Mutating a nanobody against a bacterial thioesterase domain-containing protein

Target, a bacterial thioesterase domain-containing protein: MSGHAEIPAGFAPLQSGGPFIQHNGPLYLRHEGSTVQFGFRVEQRHVNPMNNLHGGMMASFCDMLLPLSVHRKSSEVANRFLPTISLQIDYLAPAPLGAWVQGEAEPLRVTRSLVFAQGLVTADGVPCARVSGVFKIGPAVPPAAVE

Starting nanobody: QVQLQESGGGLVQAGGSLRLSCAASGRTKKIFFMGWYRQAPGKEREFVATIDDSGYTDYADSVKGRFTISRDNAKNTVYLQMNSLKPEDTAVYYCAAATWWSWLLNVRSPSDYEYWGQGTQVTVSS

Computed backbone of the complex, before any changes:
């Protein structure tokens, strides 16, 4: 039986994101108008014993989705490290093996020291998680380059 | 939107120099990165150099030490000084720009740049 479908048109691999995401990815991004979408294909290494996306991998995805979407939408923090203070996830539906998981997010408030953001995640177009997060505004970080 | 216009391409003998320019125009947001890519016939578009609004630069290994990227933020213009040119440098050179950036993105990946110029031909004869 064929293992999975190709990635949707316009998505390209995120080639950075640090060693954790490099190990547990690949994650993908696609620019769309004034926003950006992030996604990944659920593979065997991502699943729980019931062959659905592990909640920990969903959390790892959401922990990238929110800061990257904030970087897209708020120029004042675009190059800042955004360490996670809080990440709250409502798991709405399973994402089965082979599903395309995709998310969008937005900042709700940017203060002097904190960012509040929220997002929605779908699996093959069906909502599977909603997420909110609080992030500290950390130091400026040089751009990543991957050889 | 942002519009990019390259200039400065042409024919040059091996060992020679050229200077490319790329001016950004339109209803321009702050441009974080401007860079250069090139595509030889039958090959994939490849990274050459990029520069951000603060002066951070990155270069492909094949051009390091020969090419210098620079930027005039007031004019929204990026330059590529190409010295010691080789026939292998023959390609269409494209300017690229990103109006947002994240340190989590890869500055060498063409898919992370939102806007592209039409390209300018550089031909290096032996």
């Amino acid at each position: 039986m064929s293992g999975h479908a190709e990635i949707p048109a316009g998505f390209a691999p995120l080639q950075s994101g640090g060693p954790f995401i490099q190990h547990n990815g690949p994650l993908y991004l696609r620019h769309e108008g004034s926003t950006v979408q992030f996604g990944f294909r659920v593979e065997q290494r991502h699943v729980n014993p019931m062959n659905n996306l592990h909640g920990g991998m969903m959390a790892s995805f959401c922990d990238m989705l929110l800061p990257l979407s904030v970087h897209r939408k708020s120029s004042e923090v675009a190059n800042r490290f955004l360490p996670t203070i809080s990440l709250q996830i409502d798991y709405l539906a399973p994402a089965p093996l082979g599903a395309w998981v995709q998310g969008e997010a937005e900042p709700l408030r940017v203060t002097r020291s904190l960012v509040f953001a929220q997002g929605l995640v779908t699996a093959d177009g069906v909502p599977c998680a909603r997420v909110s997060g609080v992030f500290k505004i950390g130091p400026a970080v040089p751009p990543a380059a991957v050889e | 939107q942002v519009q990019l216009q390259e200039s400065g391409g042409g024919l040059v003998q091996a060992g020679g120099s050229l200077r490319l320019s790329c001016a950004a125009s339109g209803r321009t947001k702050k441009i974080f990165f401007m860079g250069w890519y090139r595509q030889a016939p039958g090959k994939e578009r490849e990274f050459v150099a990029t520069i951000d609004d603060s002066g951070y630069t990155d270069y492909a290994d094949s051009v390091k030490g020969r090419f210098t990227i620079s930027r005039d933020n007031a004019k929204n213009t990026v330059y590529l000084q190409m010295n010691s040119l080789k026939p292998e440098d023959t390609a269409v050179y494209y300017c690229a720009a990103a109006t947002w950036w994240s340190w989590l993105l890869n500055v060498r990946s063409p898919s992370d740049y939102e806007y592209w110029g039409q390209g300018t031909q550089v031909t290096v004869s032996s």

The site combined target helix residues, including M64, P67, L68, H71 and R72, with strand residues L29, H31, V36 and F38 and loops around Q15, N79 and P143. Below, target residues are labelled as such, and all others belong to the nanobody, whose binding loops are CDR1, CDR2 and CDR3. Numbering is sequential along each chain and follows no antibody scheme.

All structures and binding outcomes here were predicted by computation, and none was measured in an assay. The starting nanobody could not be placed reliably on the target, and each variant was made from the best design so far.

The first variant, W103Y in CDR3, was predicted to bind far more tightly and became the best design so far. A defined complex emerged, with Y103 lying against target H71, R80, F81 and V141. It hydrogen-bonded to the backbone of target L82, while its own backbone bonded to target N79. Tyrosine probably suited this pocket because it is smaller than tryptophan and pairs an aromatic face with a hydroxyl.

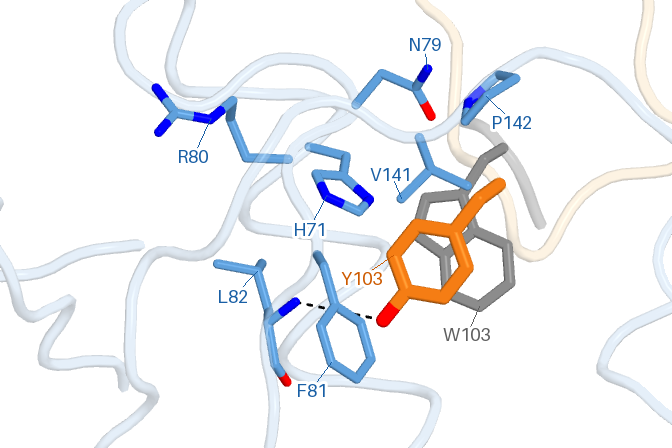
W103Y is shown with target H71, N79, R80, F81, L82 and V141, with the old side chain gray, the new one orange and the target residues blue. Only one of the repeated predictions is pictured each time, with dashes for its possible hydrogen bonds; only those that persist from model to model count as bonds in the text.

F33Y, in CDR1, left predicted binding about the same and was not kept. Either ring rested on target P143, so the hydroxyl apparently added little. A new contact between Y103 and target V146 brought no evident benefit.

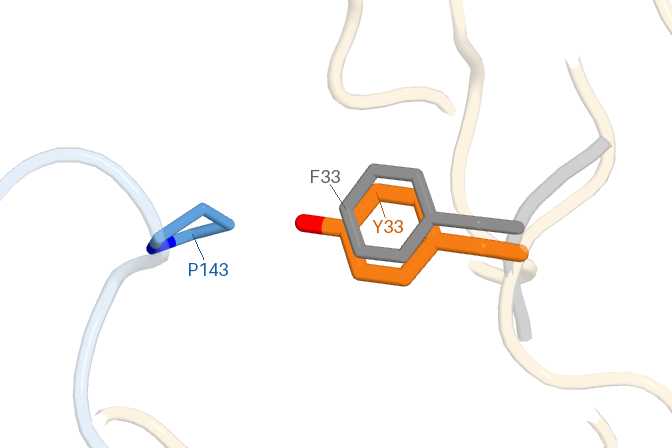
F33Y is shown beside target P143.

For S102H in CDR3, the predicted effect was strongly negative, and the mutation was discarded. S102 had fitted against target H71 and hydrogen-bonded to it, whereas the variant had no reliable binding position. A histidine ring may be too bulky to stand in for the small hydroxyl.

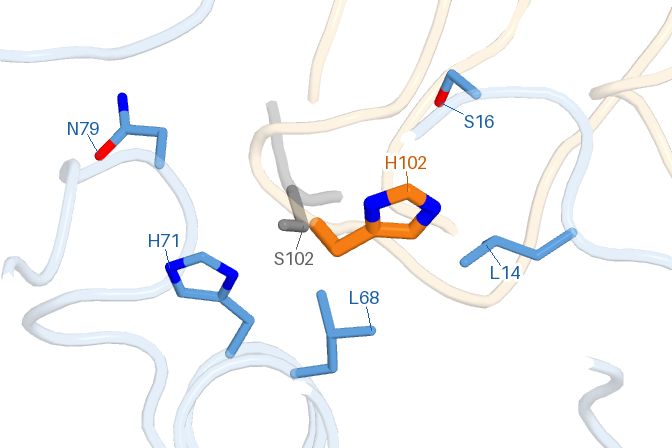
S102H is shown among target L14, S16, L68, H71 and N79.

F32Y+F33Y+V107Y, spanning CDR1 and CDR3, was predicted to stabilize the complex, and all three mutations were carried forward. Y32 settled onto target A78, which F32 had only grazed. Y33 eased away from target P143, and Y107 lacked even the faint contact V107 had made there. Meanwhile W100 traded target H71 for target L29 and F38, and W101 reached target A78. Closer packing may explain the gain, but no single mutation could be credited.

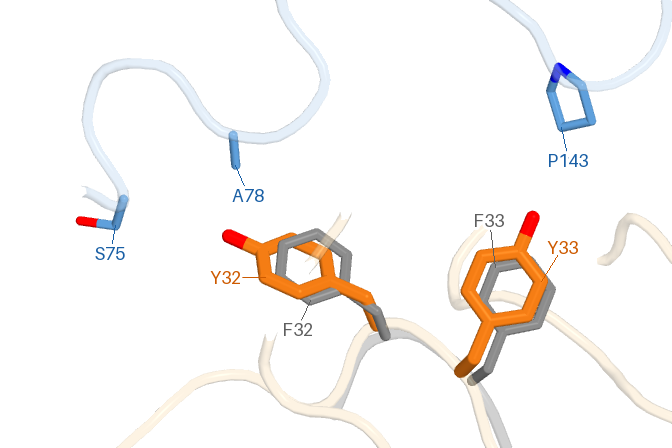
F32Y and F33Y are shown with target S75, A78 and P143.

The CDR3 variant N106S+S111Y+D112N was predicted to bind more weakly and was set aside. Residue 106 shifted from target S16 to Q15, and residue 112 remained peripheral. Y111 lay against target P13 but lacked serine's hydrogen bond to that backbone and its contact with target L29. W100 and W101 also gave up their recently gained contacts, suggesting a disturbance that spread along the loop.

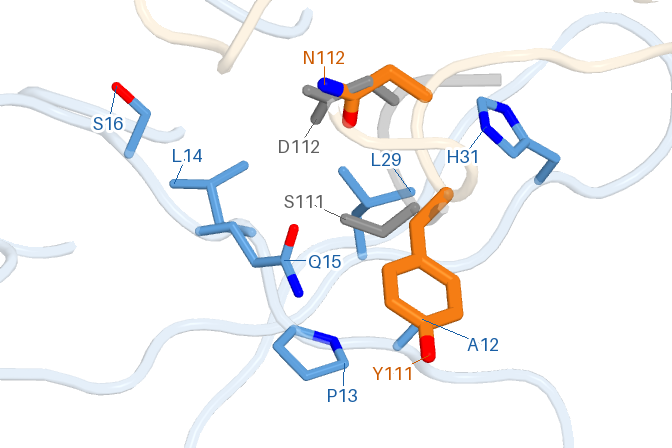
S111Y and D112N are shown with target A12, P13, L14, L29 and H31.

Y56D+L104I+S111G, in CDR2 and CDR3, was predicted to destabilize the complex greatly and was dropped. Y56 had rested on target P143, whereas D56 only brushed target A144. I104 preserved leucine's contacts, including those with target M64, P67 and L68, but G111 retained only a backbone hydrogen bond to target H31. Both W101 and Y103 lost backbone bonds to target N79. Removing an aromatic ring from a proline surface and adding a flexible glycine could each have contributed.

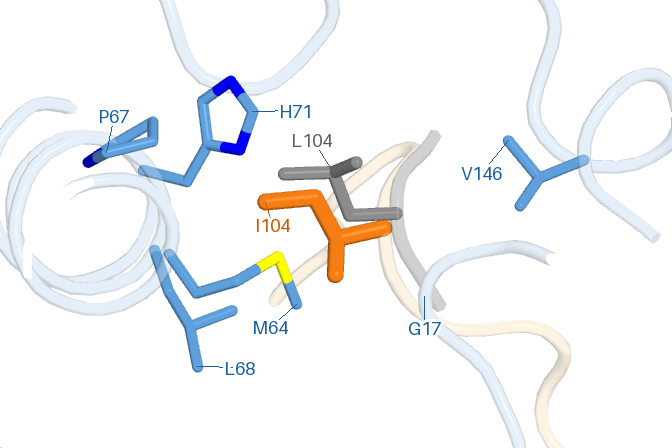
L104I is shown with target G17, M64, P67, L68 and H71.

With W101A+S111A in CDR3, the nanobody was predicted to bind more tightly, giving a new best design so far. A101 shed tryptophan's packing against target A78 and N79 but kept the backbone hydrogen bond to the latter. A111 lost the bond to target P13, yet still touched target A12 and L29 and bonded through its backbone to target H31. The backbone may have mattered most at these positions, although the contacts did not explain the improvement.

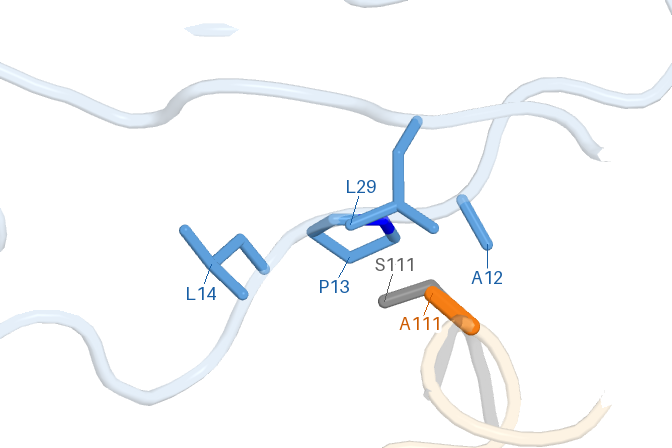
S111A is shown with target A12, P13, L14 and L29.

Y32Q+N106Y+S109K, in CDR1 and CDR3, had a large negative predicted effect and was rejected. Previously, Y32 had contacted target A78, N106 target S16, and S109 target P13 and Q15. The variant could not be placed with confidence. Larger side chains at 106 and 109 might have crowded the target loop, but their effects could not be separated from the loss of the Y32 ring.

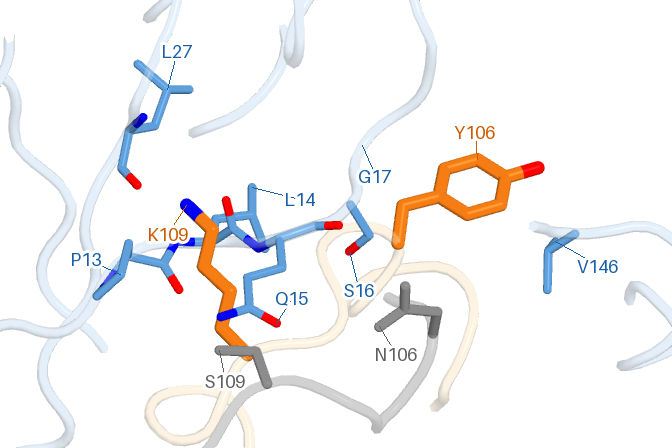
N106Y and S109K are overlaid on the earlier design's pose, near target P13, L14, Q15, S16 and G17.

D52I+S109T, in CDR2 and CDR3, was predicted to destabilize the complex and was not retained. Residue 52 only skimmed target P143 in either form. T109 lost serine's hydrogen bond to the backbone of target P13 and most of its contact with target Q15, while E114 no longer packed against target R72. Threonine's extra methyl group may have kept its hydroxyl from lining up.

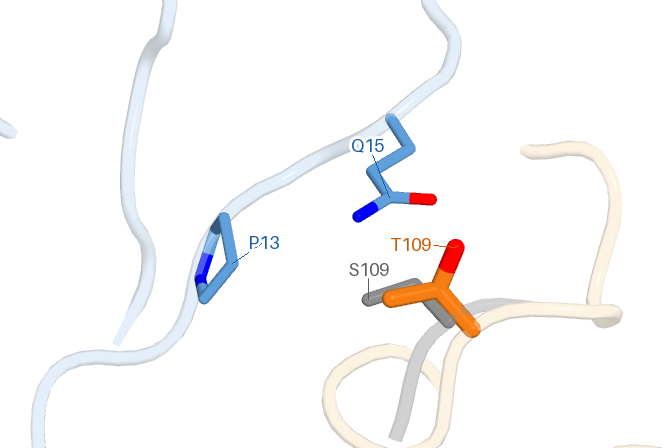
S109T is shown beside target P13 and Q15.

S109E alone was predicted to weaken binding, so serine stayed. Glutamate still lay against target Q15, but the hydrogen bond to the backbone of target P13 disappeared. A proline backbone can only accept hydrogen bonds, and a charged glutamate side chain cannot donate one. Together with the threonine and lysine variants, this suggested a preference for a small, unbranched donor.

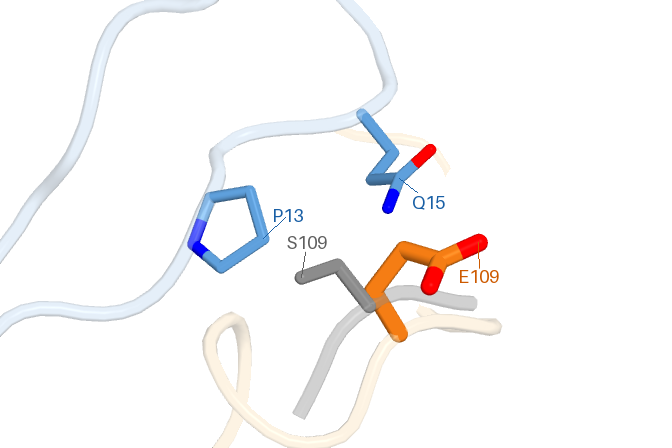
S109E is shown with target P13 and Q15.

The CDR3 pair L105I+E114N gave a variant predicted to bind far more weakly, and neither mutation was kept. I105 maintained contact with target L68 and added target L14. N114 still touched target H31 but lost glutamate's packing and salt bridge with target R72. Elsewhere, W100 left target L68, and hydrogen bonds from Y103 to target L82 and from N106 to target S16 vanished. Losing the charge pair was a plausible cause, though the branching of isoleucine might also have shifted the loop.

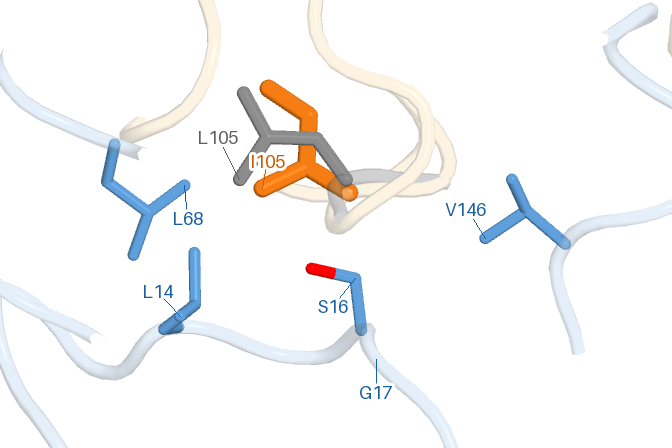
L105I is shown among target L14, S16, G17, L68 and V146.

W100L, in CDR3, was predicted to destabilize the complex severely, and tryptophan was retained. Its broad ring system had spanned target H31, L68 and R72, and with leucine no dependable arrangement remained. Leucine is also hydrophobic, but was probably too small to bridge the strand and helix.

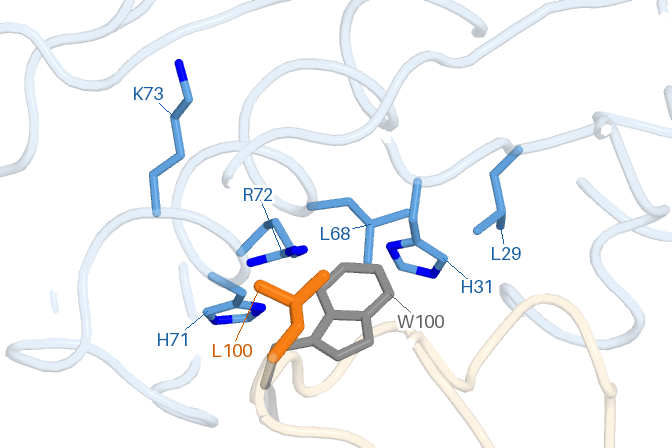
W100L is overlaid on the earlier design's pose, near target L29, H31, L68, H71 and R72.

The predicted effect of D52S in CDR2 was roughly neutral, leaving the best design so far unchanged. Aspartate had scarcely reached target P143, and serine made no consistent contact, as would fit a position at the margin of the interface.

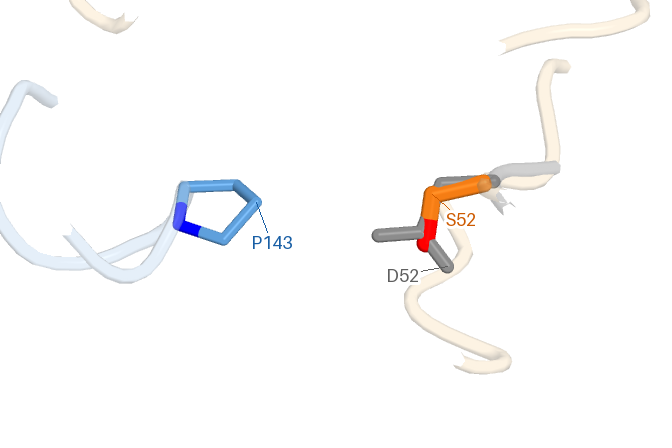
D52S is shown near target P143.

D112V, in CDR3, had a positive predicted effect and was adopted. Aspartate had brushed target L14 and H31, and valine brushed only the latter. The larger changes lay elsewhere: W100 gained target V36 and F38, S109 switched its hydrogen bond from target P13 to Q15, and N106 lost its backbone bond to target S16. Removing a charge beside a largely nonpolar patch may have helped indirectly, by letting W100 seat more fully.

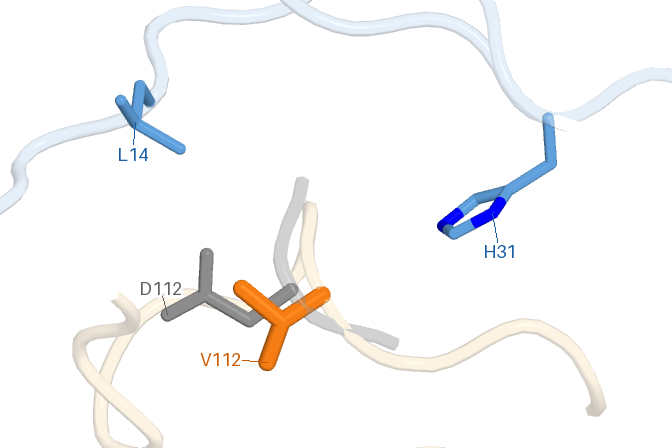
D112V is shown with target L14 and H31.

S102H, tried again in this newer background, was predicted to make binding far weaker and was discarded. Serine had still been nestled against target H71 and hydrogen-bonded to it, and histidine again left the nanobody without a reliable placement. The intervening mutations had apparently made no room for a ring.

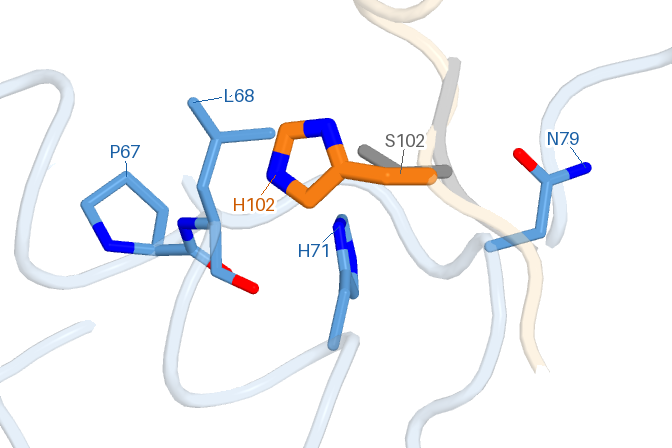
S102H is overlaid on the earlier design's pose, near target P67, L68, H71 and N79.

The best design overall was F32Y+F33Y+W101A+W103Y+V107Y+S111A+D112V. It was predicted to bind far more tightly than the starting nanobody, and its interface was modelled with confidence.

Final nanobody: QVQLQESGGGLVQAGGSLRLSCAASGRTKKIYYMGWYRQAPGKEREFVATIDDSGYTDYADSVKGRFTISRDNAKNTVYLQMNSLKPEDTAVYYCAAATWASYLLNYRSPAVYEYWGQGTQVTVSS

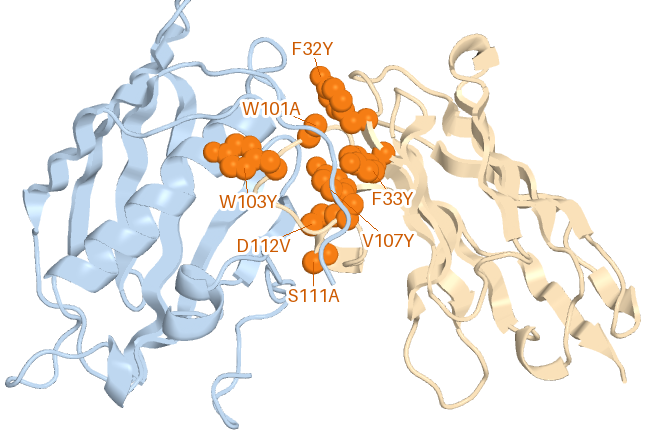
The whole final complex is shown with the target pale blue, the nanobody pale orange and the side chains that differ from the start as orange spheres.

Against this target, the predictions favor an interface carried by CDR3. They call for a broad aromatic W100 across the target's strands and helix, a small hydrogen-bonding S102 at target H71, and Y103 reaching the backbone of target L82. Hydrophobic L104 and L105 cover the patch formed by target M64, P67 and L68, and acidic E114 pairs with target R72, although these three were changed only in combinations.

Around that core, the predictions favor serine at 109 and valine over aspartate at 112. Alanine suffices at 101 and 111, where the backbone supplies the hydrogen bonds, while aromatic Y32 and Y56 rest on target A78 and P143. The changes to avoid are shrinking W100, enlarging S102, restoring tryptophan at 103 and putting a larger or charged residue at 109. Less certainly, the predictions also argue against removing the Y56 ring or the E114 charge.